# Mutating a minibinder against a cobalamin biosynthesis protein

The target was a cobalamin biosynthesis protein from *Gluconobacter wancherniae*.

Target sequence: MIIAGIGCRPDAAAEAVVRLVRLSTGVAGQKLDAIAVPYFRYPNAMLALASKQLGVEIICISANALAARQAECPTRSELALRKTGYASVAEGCALAGAGTNSVLVLHRQDGDGVTCALAKCATDEGKKS

Starting binder sequence: MSLKEKIKKVAEEKASNEETFLEDFAKIERFFFRMARGNDELEEELEEILQEFFKEFLKKRNQ

Computed backbone of the complex, before any changes:
Amino acid sequence: MIIAGIGCRPDAAAEAVVRLVRLSTGVAGQKLDAIAVPYFRYPNAMLALASKQLGVEIICISANALAARQAECPTRSELALRKTGYASVAEGCALAGAGTNSVLVLHRQDGDGVTCALAKCATDEGKKS
Amino acid sequence: MSLKEKIKKVAEEKASNEETFLEDFAKIERFFFRMARGNDELEEELEEILQEFFKEFLKKRNQ
Repeated sequence: MIIAGIGCRPDAAAEAVVRLVRLSTGVAGQKLDAIAVPYFRYPNAMLALASKQLGVEIICISANALAARQAECPTRSELALRKTGYASVAEGCALAGAGTNSVLVLHRQDGDGVTCALAKCATDEGKKS
Repeated sequence: MSLKEKIKKVAEEKASNEETFLEDFAKIERFFFRMARGNDELEEELEEILQEFFKEFLKKRNQ
């Protein structure tokens, strides 16, 4: 299961979200299963439209789930921290959306007021023979 | 009927088509946030208001 975590300004365009998610999944060679968005930015029509255009569901990431994964995020933004209280929104949402043992597949990408990161559930790629 | 009332009526009719509603509401969201750019307090207040409106319009579509 591949989850795209989304960070965005409130004035971001739905097209910008779709474009960055498609670029990110293309770079990673992965099929998208859902987008994960932060609780403070959803619900709104922009993200709902992006989800519909991507053909996937939205996972709304709670404050507790987002906070729990911050220490694991490799990319930090001081602007995001000041504006939202979280230094790593896209990466945190991706990890939280993919589950408690998830790992990042693609670190934060940026474009047109949007950030995107990809995470996968550890059991999908777990150790086996 | 006033212009304001005519606009409201058209918006309610368009809200019955999900994709058209999302497209139009997203344009409304962007319009207001672009006007509020540079004023963090206004941006925060607008986001709360617009999220409430979006929730209410979704509820009415499901009735």

The structures and the effect of each mutation were inferred from computational predictions, not measured.

## 1. D40E

The binder mutation D40E was predicted to leave binding about the same, so the starting sequence remained the baseline. Both aspartate and glutamate at this site in helix 3 formed a salt bridge with target K83. That charge pair apparently tolerated one extra methylene group.

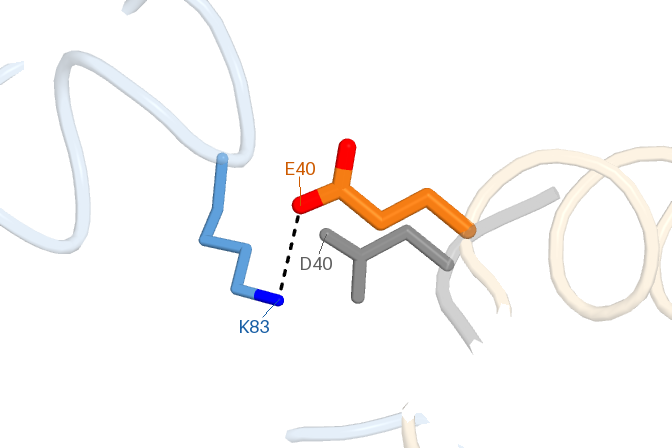
D40E beside target K83, with the old side chain in gray, the new one in orange and the target in blue. Each close-up shows one of several predicted models, with close polar atoms joined by dashes; the text counts only contacts that most of the models share.

## 2. E23F/F33V

E23F/F33V had little predicted effect and was not kept. Both helix 2 positions retained their partners: F23 lay against target L49, and V33 against target P10 and D11. Binder E19 also reached target L49, and binder R34 reached target D11, without evident benefit.

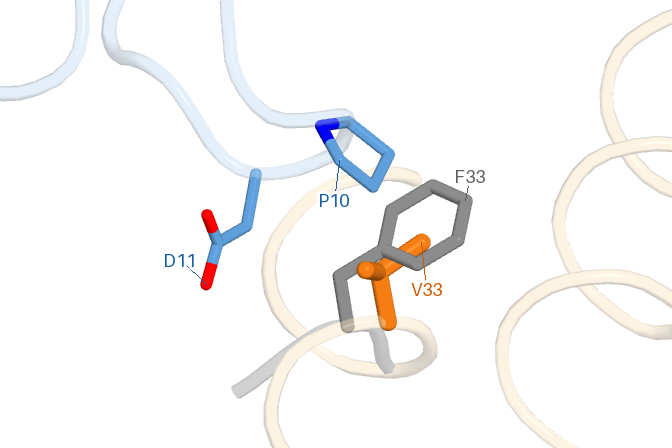
F33V with target P10 and D11.

## 3. E47F

With E47F, the design was expected to bind about as well as the baseline, which stayed in place. In helix 3, E47 had rested against target R41 and formed a salt bridge with it. Phenylalanine gave up the charge pair but touched both target F40 and R41. Either the new packing compensated, or the salt bridge had contributed little.

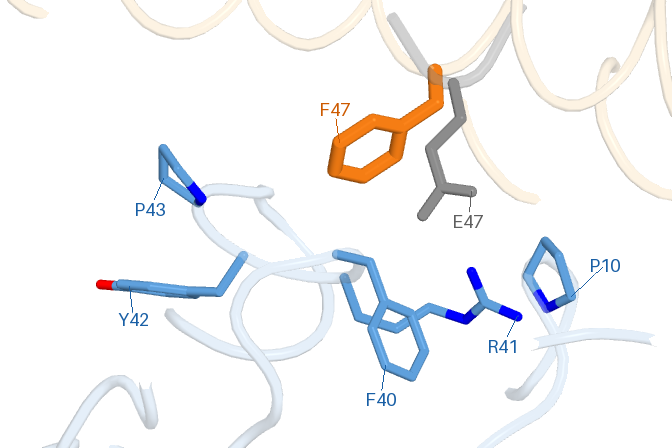
E47F among target P10, F40, R41, Y42 and P43.

## 4. E18Q/E29K

E18Q/E29K was predicted to impair binding severely and was discarded. Binder loop residue E18 had paired with target K52. E29, in helix 2, had lain against target N44 and A45 and hydrogen-bonded to the backbone of target A45 and M46.

The mutant could not be placed reliably, so its contacts were unknown. Backbone NH groups near the start of a helix suit a carboxylate, and lysine cannot accept their hydrogen bonds. That made E29K the likelier cause, although it was not tested alone.

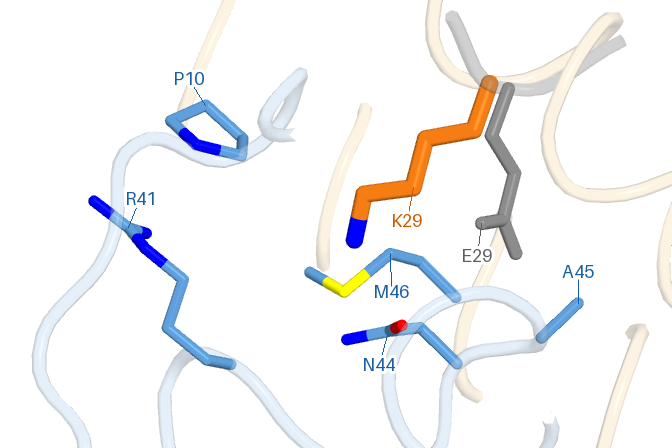
E29K with target P10, R41, N44, A45 and M46.

## 5. A26S

The A26S design was expected to be a much weaker binder and was dropped. Alanine and serine at this helix 2 site both touched target A45 and M46, so the contacts did not explain the difference. Possibly the hydroxyl was confined in a snug, nonpolar spot, where it lost water without gaining a hydrogen-bond partner.

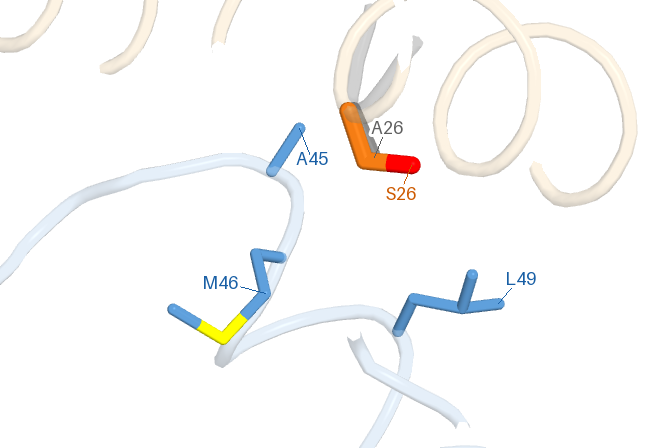
A26S beside target A45, M46 and L49.

## 6. E29R/E47D

The predicted effect of E29R/E47D was negative, and the baseline stood. Binder R29 hydrogen-bonded to the backbone of target P10 in place of A45 and M46, while binder A26 lost contact with target A45. Binder D47 kept the salt bridge to target R41, and binder E44 added another, but binder E43 came close to the like-charged target D11. The lost backbone bonds and this repulsion may have outweighed the gains.

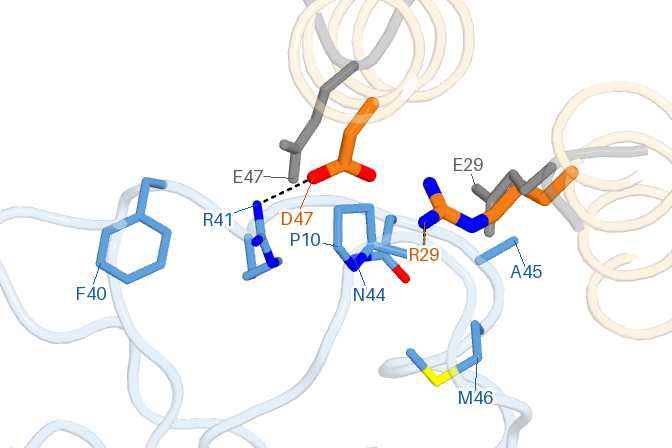
E29R/E47D with target P10, F40, R41, N44, A45 and M46.

## 7. R30N

The design carrying R30N was predicted to bind worse and was set aside. Asparagine preserved the hydrogen bond from helix 2 to the backbone of target D11 but lost arginine's contact with target A13. The shorter reach may have been the cost, even though binder F54 gained a contact with target A48.

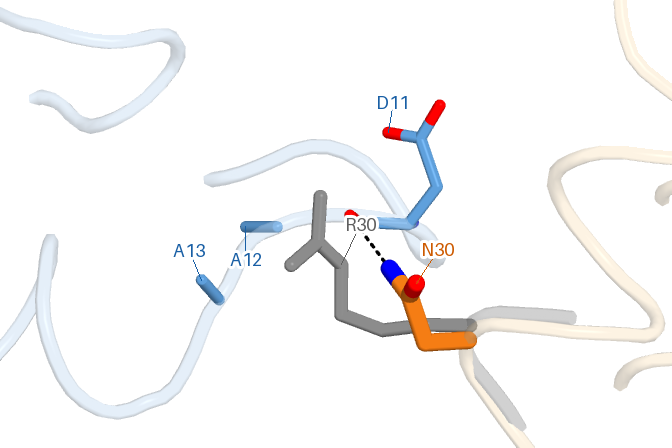
R30N next to target D11, A12 and A13.

## 8. F31Y/F33Y

F31Y/F33Y was predicted to improve binding and became the new baseline. In helix 2, Y33 covered target P10 and D11 as phenylalanine had, while position 31 had no consistent target contact before or after. Binder F54 gained target A48, and binder E18 and E19 lost target K52.

Tyrosine retains a flat ring that can lie against proline and adds a hydroxyl that may suit a partly exposed site. The contacts gave no clear explanation, however, and neither mutation could be credited separately.

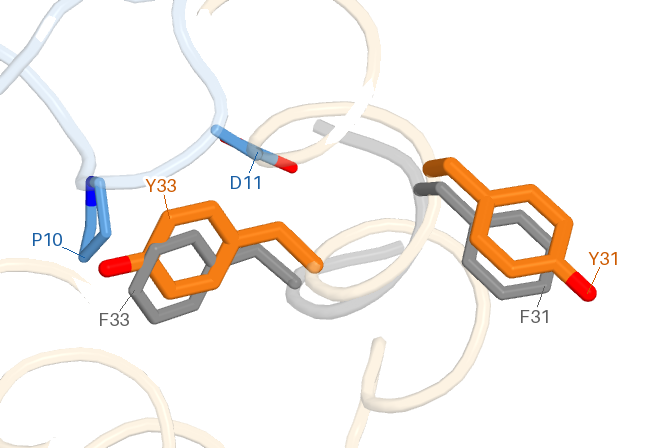
F31Y/F33Y with target P10 and D11.

## 9. L22F/E29W

Adding L22F/E29W had a strongly negative predicted effect, and neither mutation was retained. In helix 2, L22 had touched target A45, A48 and L49, whereas F22 touched A48, L49 and K52. Binder W29 stayed against target N44 and A45 but traded the backbone hydrogen bonds to A45 and M46 for one to P10. Binder F25 also lost target A45. Together, the larger side chains seemed to disturb the fit around that small target residue.

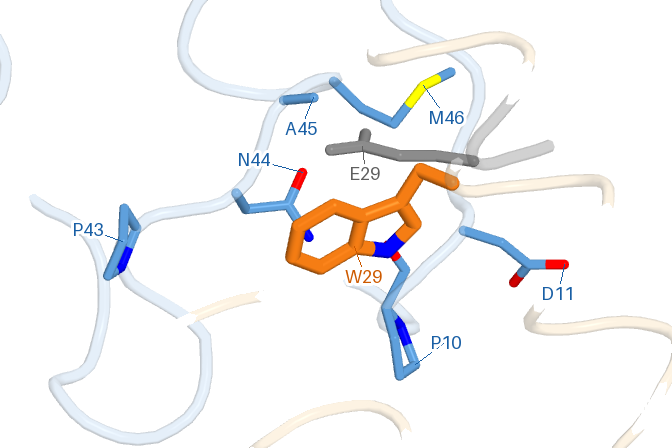
E29W among target P10, D11, P43, N44, A45 and M46.

## 10. F54Y

F54Y gave a design predicted to bind far worse, so phenylalanine stayed. From helix 3, F54 had lain across target P43, N44, A45 and A48, and tyrosine kept all but A48. That loss alone seemed insufficient, since the starting F54 also lacked the contact. More plausibly, the site had no room or polar partner for a hydroxyl.

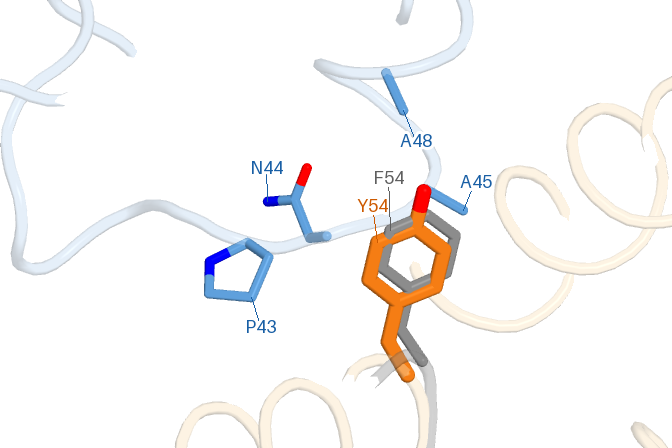
F54Y with target P43, N44, A45 and A48.

## 11. E47N

The predicted effect of E47N was roughly neutral, and the baseline was unchanged. Asparagine lost the packing and salt bridge with target R41 and only grazed target F40, while binder R30 and R34 settled against target D11. Taken with E47F, this suggested that the charge at binder position 47 was dispensable.

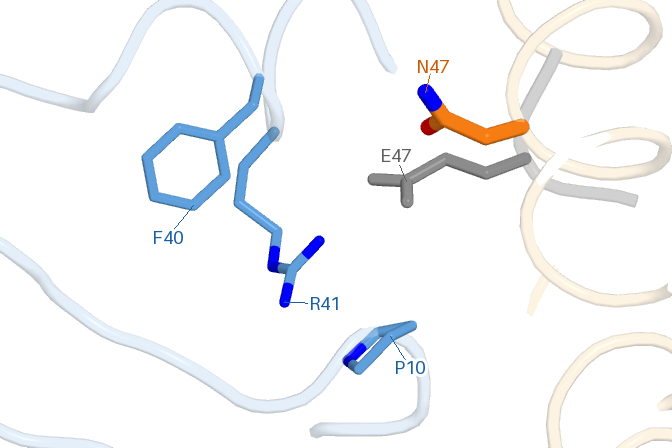
E47N near target P10, F40 and R41.

## 12. R34K/E47N

The R34K/E47N design was expected to be neither a stronger nor a weaker binder and was not adopted. In helix 2, K34 touched target D11, where the baseline's arginine had made no lasting contact. Binder N47 again lacked the salt bridge, this time hydrogen-bonding to the backbone of target F40. This region appeared to accept several arrangements about equally.

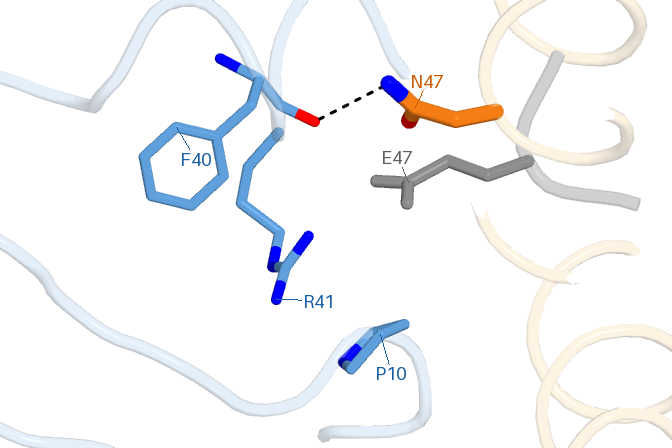
E47N, from R34K/E47N, with target P10, F40 and R41.

## 13. A26I/Y33T

A26I/Y33T was predicted to impair binding greatly and was rejected. Binder A26 had sat against target A45, and binder Y33 against target P10 and D11, but the mutant's position on the target was uncertain. Serine had already fared poorly at 26, whereas valine had been tolerated at 33 in another double mutant. Crowding by the branched isoleucine was therefore a reasonable, though unproven, explanation.

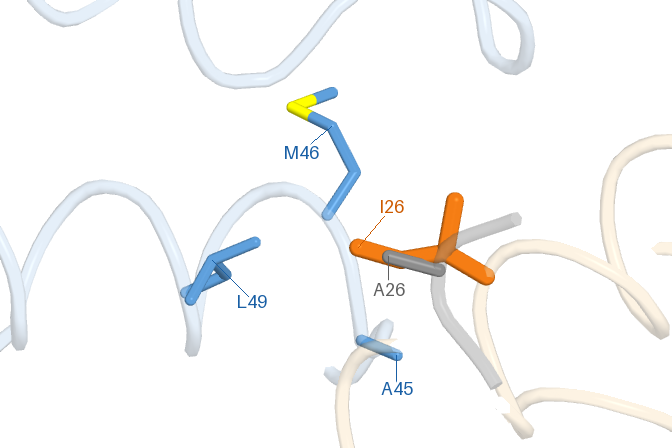
A26I beside target A45, M46 and L49.

## 14. E23D/Y33K

With E23D/Y33K, the design was expected to be a far weaker binder, and the baseline held. Binder D23 still touched target L49 but lacked the salt bridge to target K52 that E23 made in this baseline. Binder K33 remained against target P10 and D11 and added a hydrogen bond to the P10 backbone. The shorter acid, a flexible charged chain replacing a ring against proline, or both could have been responsible.

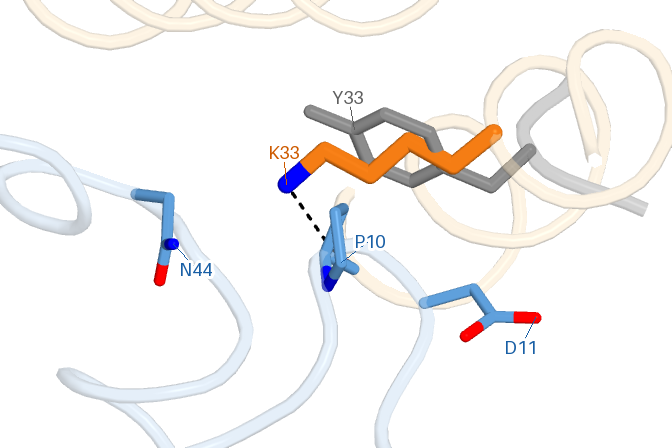
Y33K with target P10, D11 and N44.

## 15. N17Q

N17Q had a negative predicted effect and was not carried forward. Neither amide in this binder loop contacted the target consistently, and neighbouring binder E18 even regained its salt bridge with target K52. The contacts did not account for the result, though an altered loop conformation was one possibility.

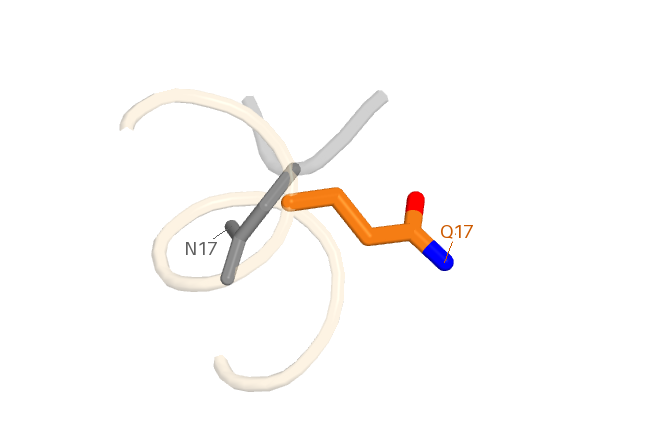
N17Q, with the old binder laid onto the new pose and no target residue close enough to draw.

## 16. L22F/E29D

The L22F/E29D design was predicted to bind much worse and was discarded. No reliable bound arrangement emerged. Aspartate kept the charge at binder position 29 but may have been too short to reach the backbone of target A45 and M46. Phenylalanine may also have fitted poorly where binder L22 had met target A45, A48 and L49. Both designs containing L22F also changed E29, so the effects could not be separated.

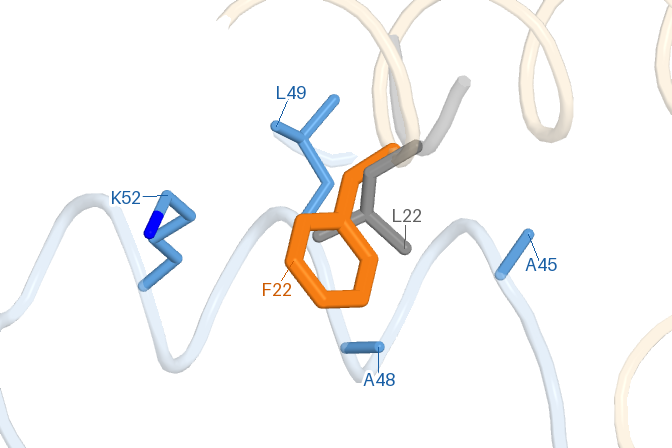
L22F with target A45, A48, L49 and K52.

## 17. R37G

R37G made essentially no difference to predicted binding and was not kept. In the baseline, this binder loop arginine only brushed target D11, and glycine made no persistent contact. Its salt bridge to D11 in the starting design was already gone, so there was probably little to lose.

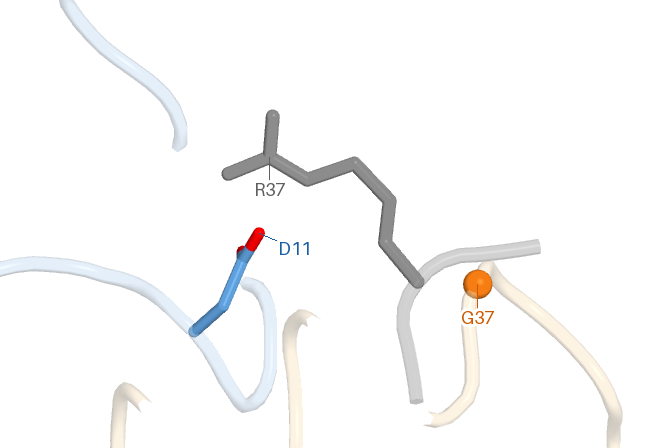
R37G near target D11.

## 18. K27A

The K27A design was expected to be a stronger binder and replaced the baseline. Neither residue at this helix 2 site engaged the target consistently, and binder L22 lost its contact with target A45, so the contacts did not explain the gain. Alanine favors helices and might have steadied the segment carrying binder A26 and E29.

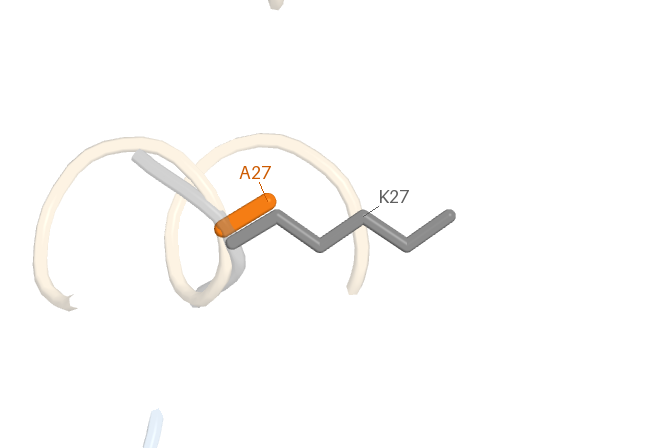
K27A, with no target residue close enough to draw.

## The final design

The best design overall carried K27A/F31Y/F33Y. It was predicted to bind better than the starting sequence, and its interface was modelled with confidence.

Final binder sequence: MSLKEKIKKVAEEKASNEETFLEDFAAIERYFYRMARGNDELEEELEEILQEFFKEFLKKRNQ

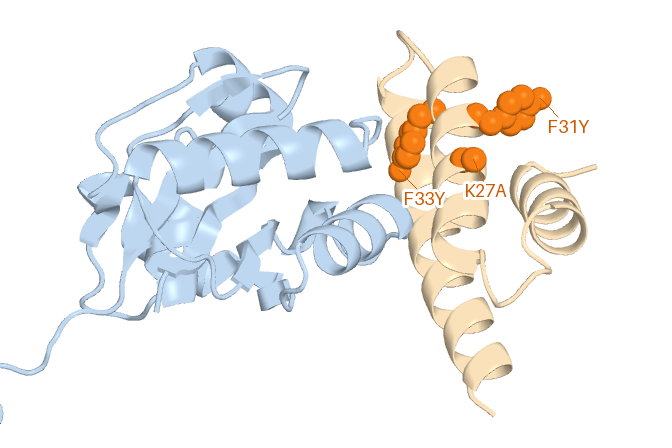
The final complex, with the target in pale blue, the binder in pale orange and the K27A/F31Y/F33Y side chains as orange spheres.

## What the predictions favored

The predictions favored a close fit around target P43 to L49, centred on A45. The clearest preferences, each supported by a single mutation, were a small alanine at binder position 26 and a phenylalanine, with no hydroxyl, at 54. Glutamate at 29 appeared to have the charge and reach to hydrogen-bond to the target backbone, although every replacement came with a second mutation. Binder L22, E23 and F25 completed the packing on this target helix.

Beside target P10 and D11, binder position 33 accepted an aromatic or nonpolar side chain, and arginine was preferred to asparagine at 30. Binder positions 37, 40 and 47 tolerated the changes tried. Away from direct contact, the predictions favored alanine at binder position 27 and asparagine at 17, as well as tyrosine at 31 when introduced together with Y33.

On this evidence, the binder changes to avoid were added bulk or polarity at 26 and 54, and probably any replacement of E29.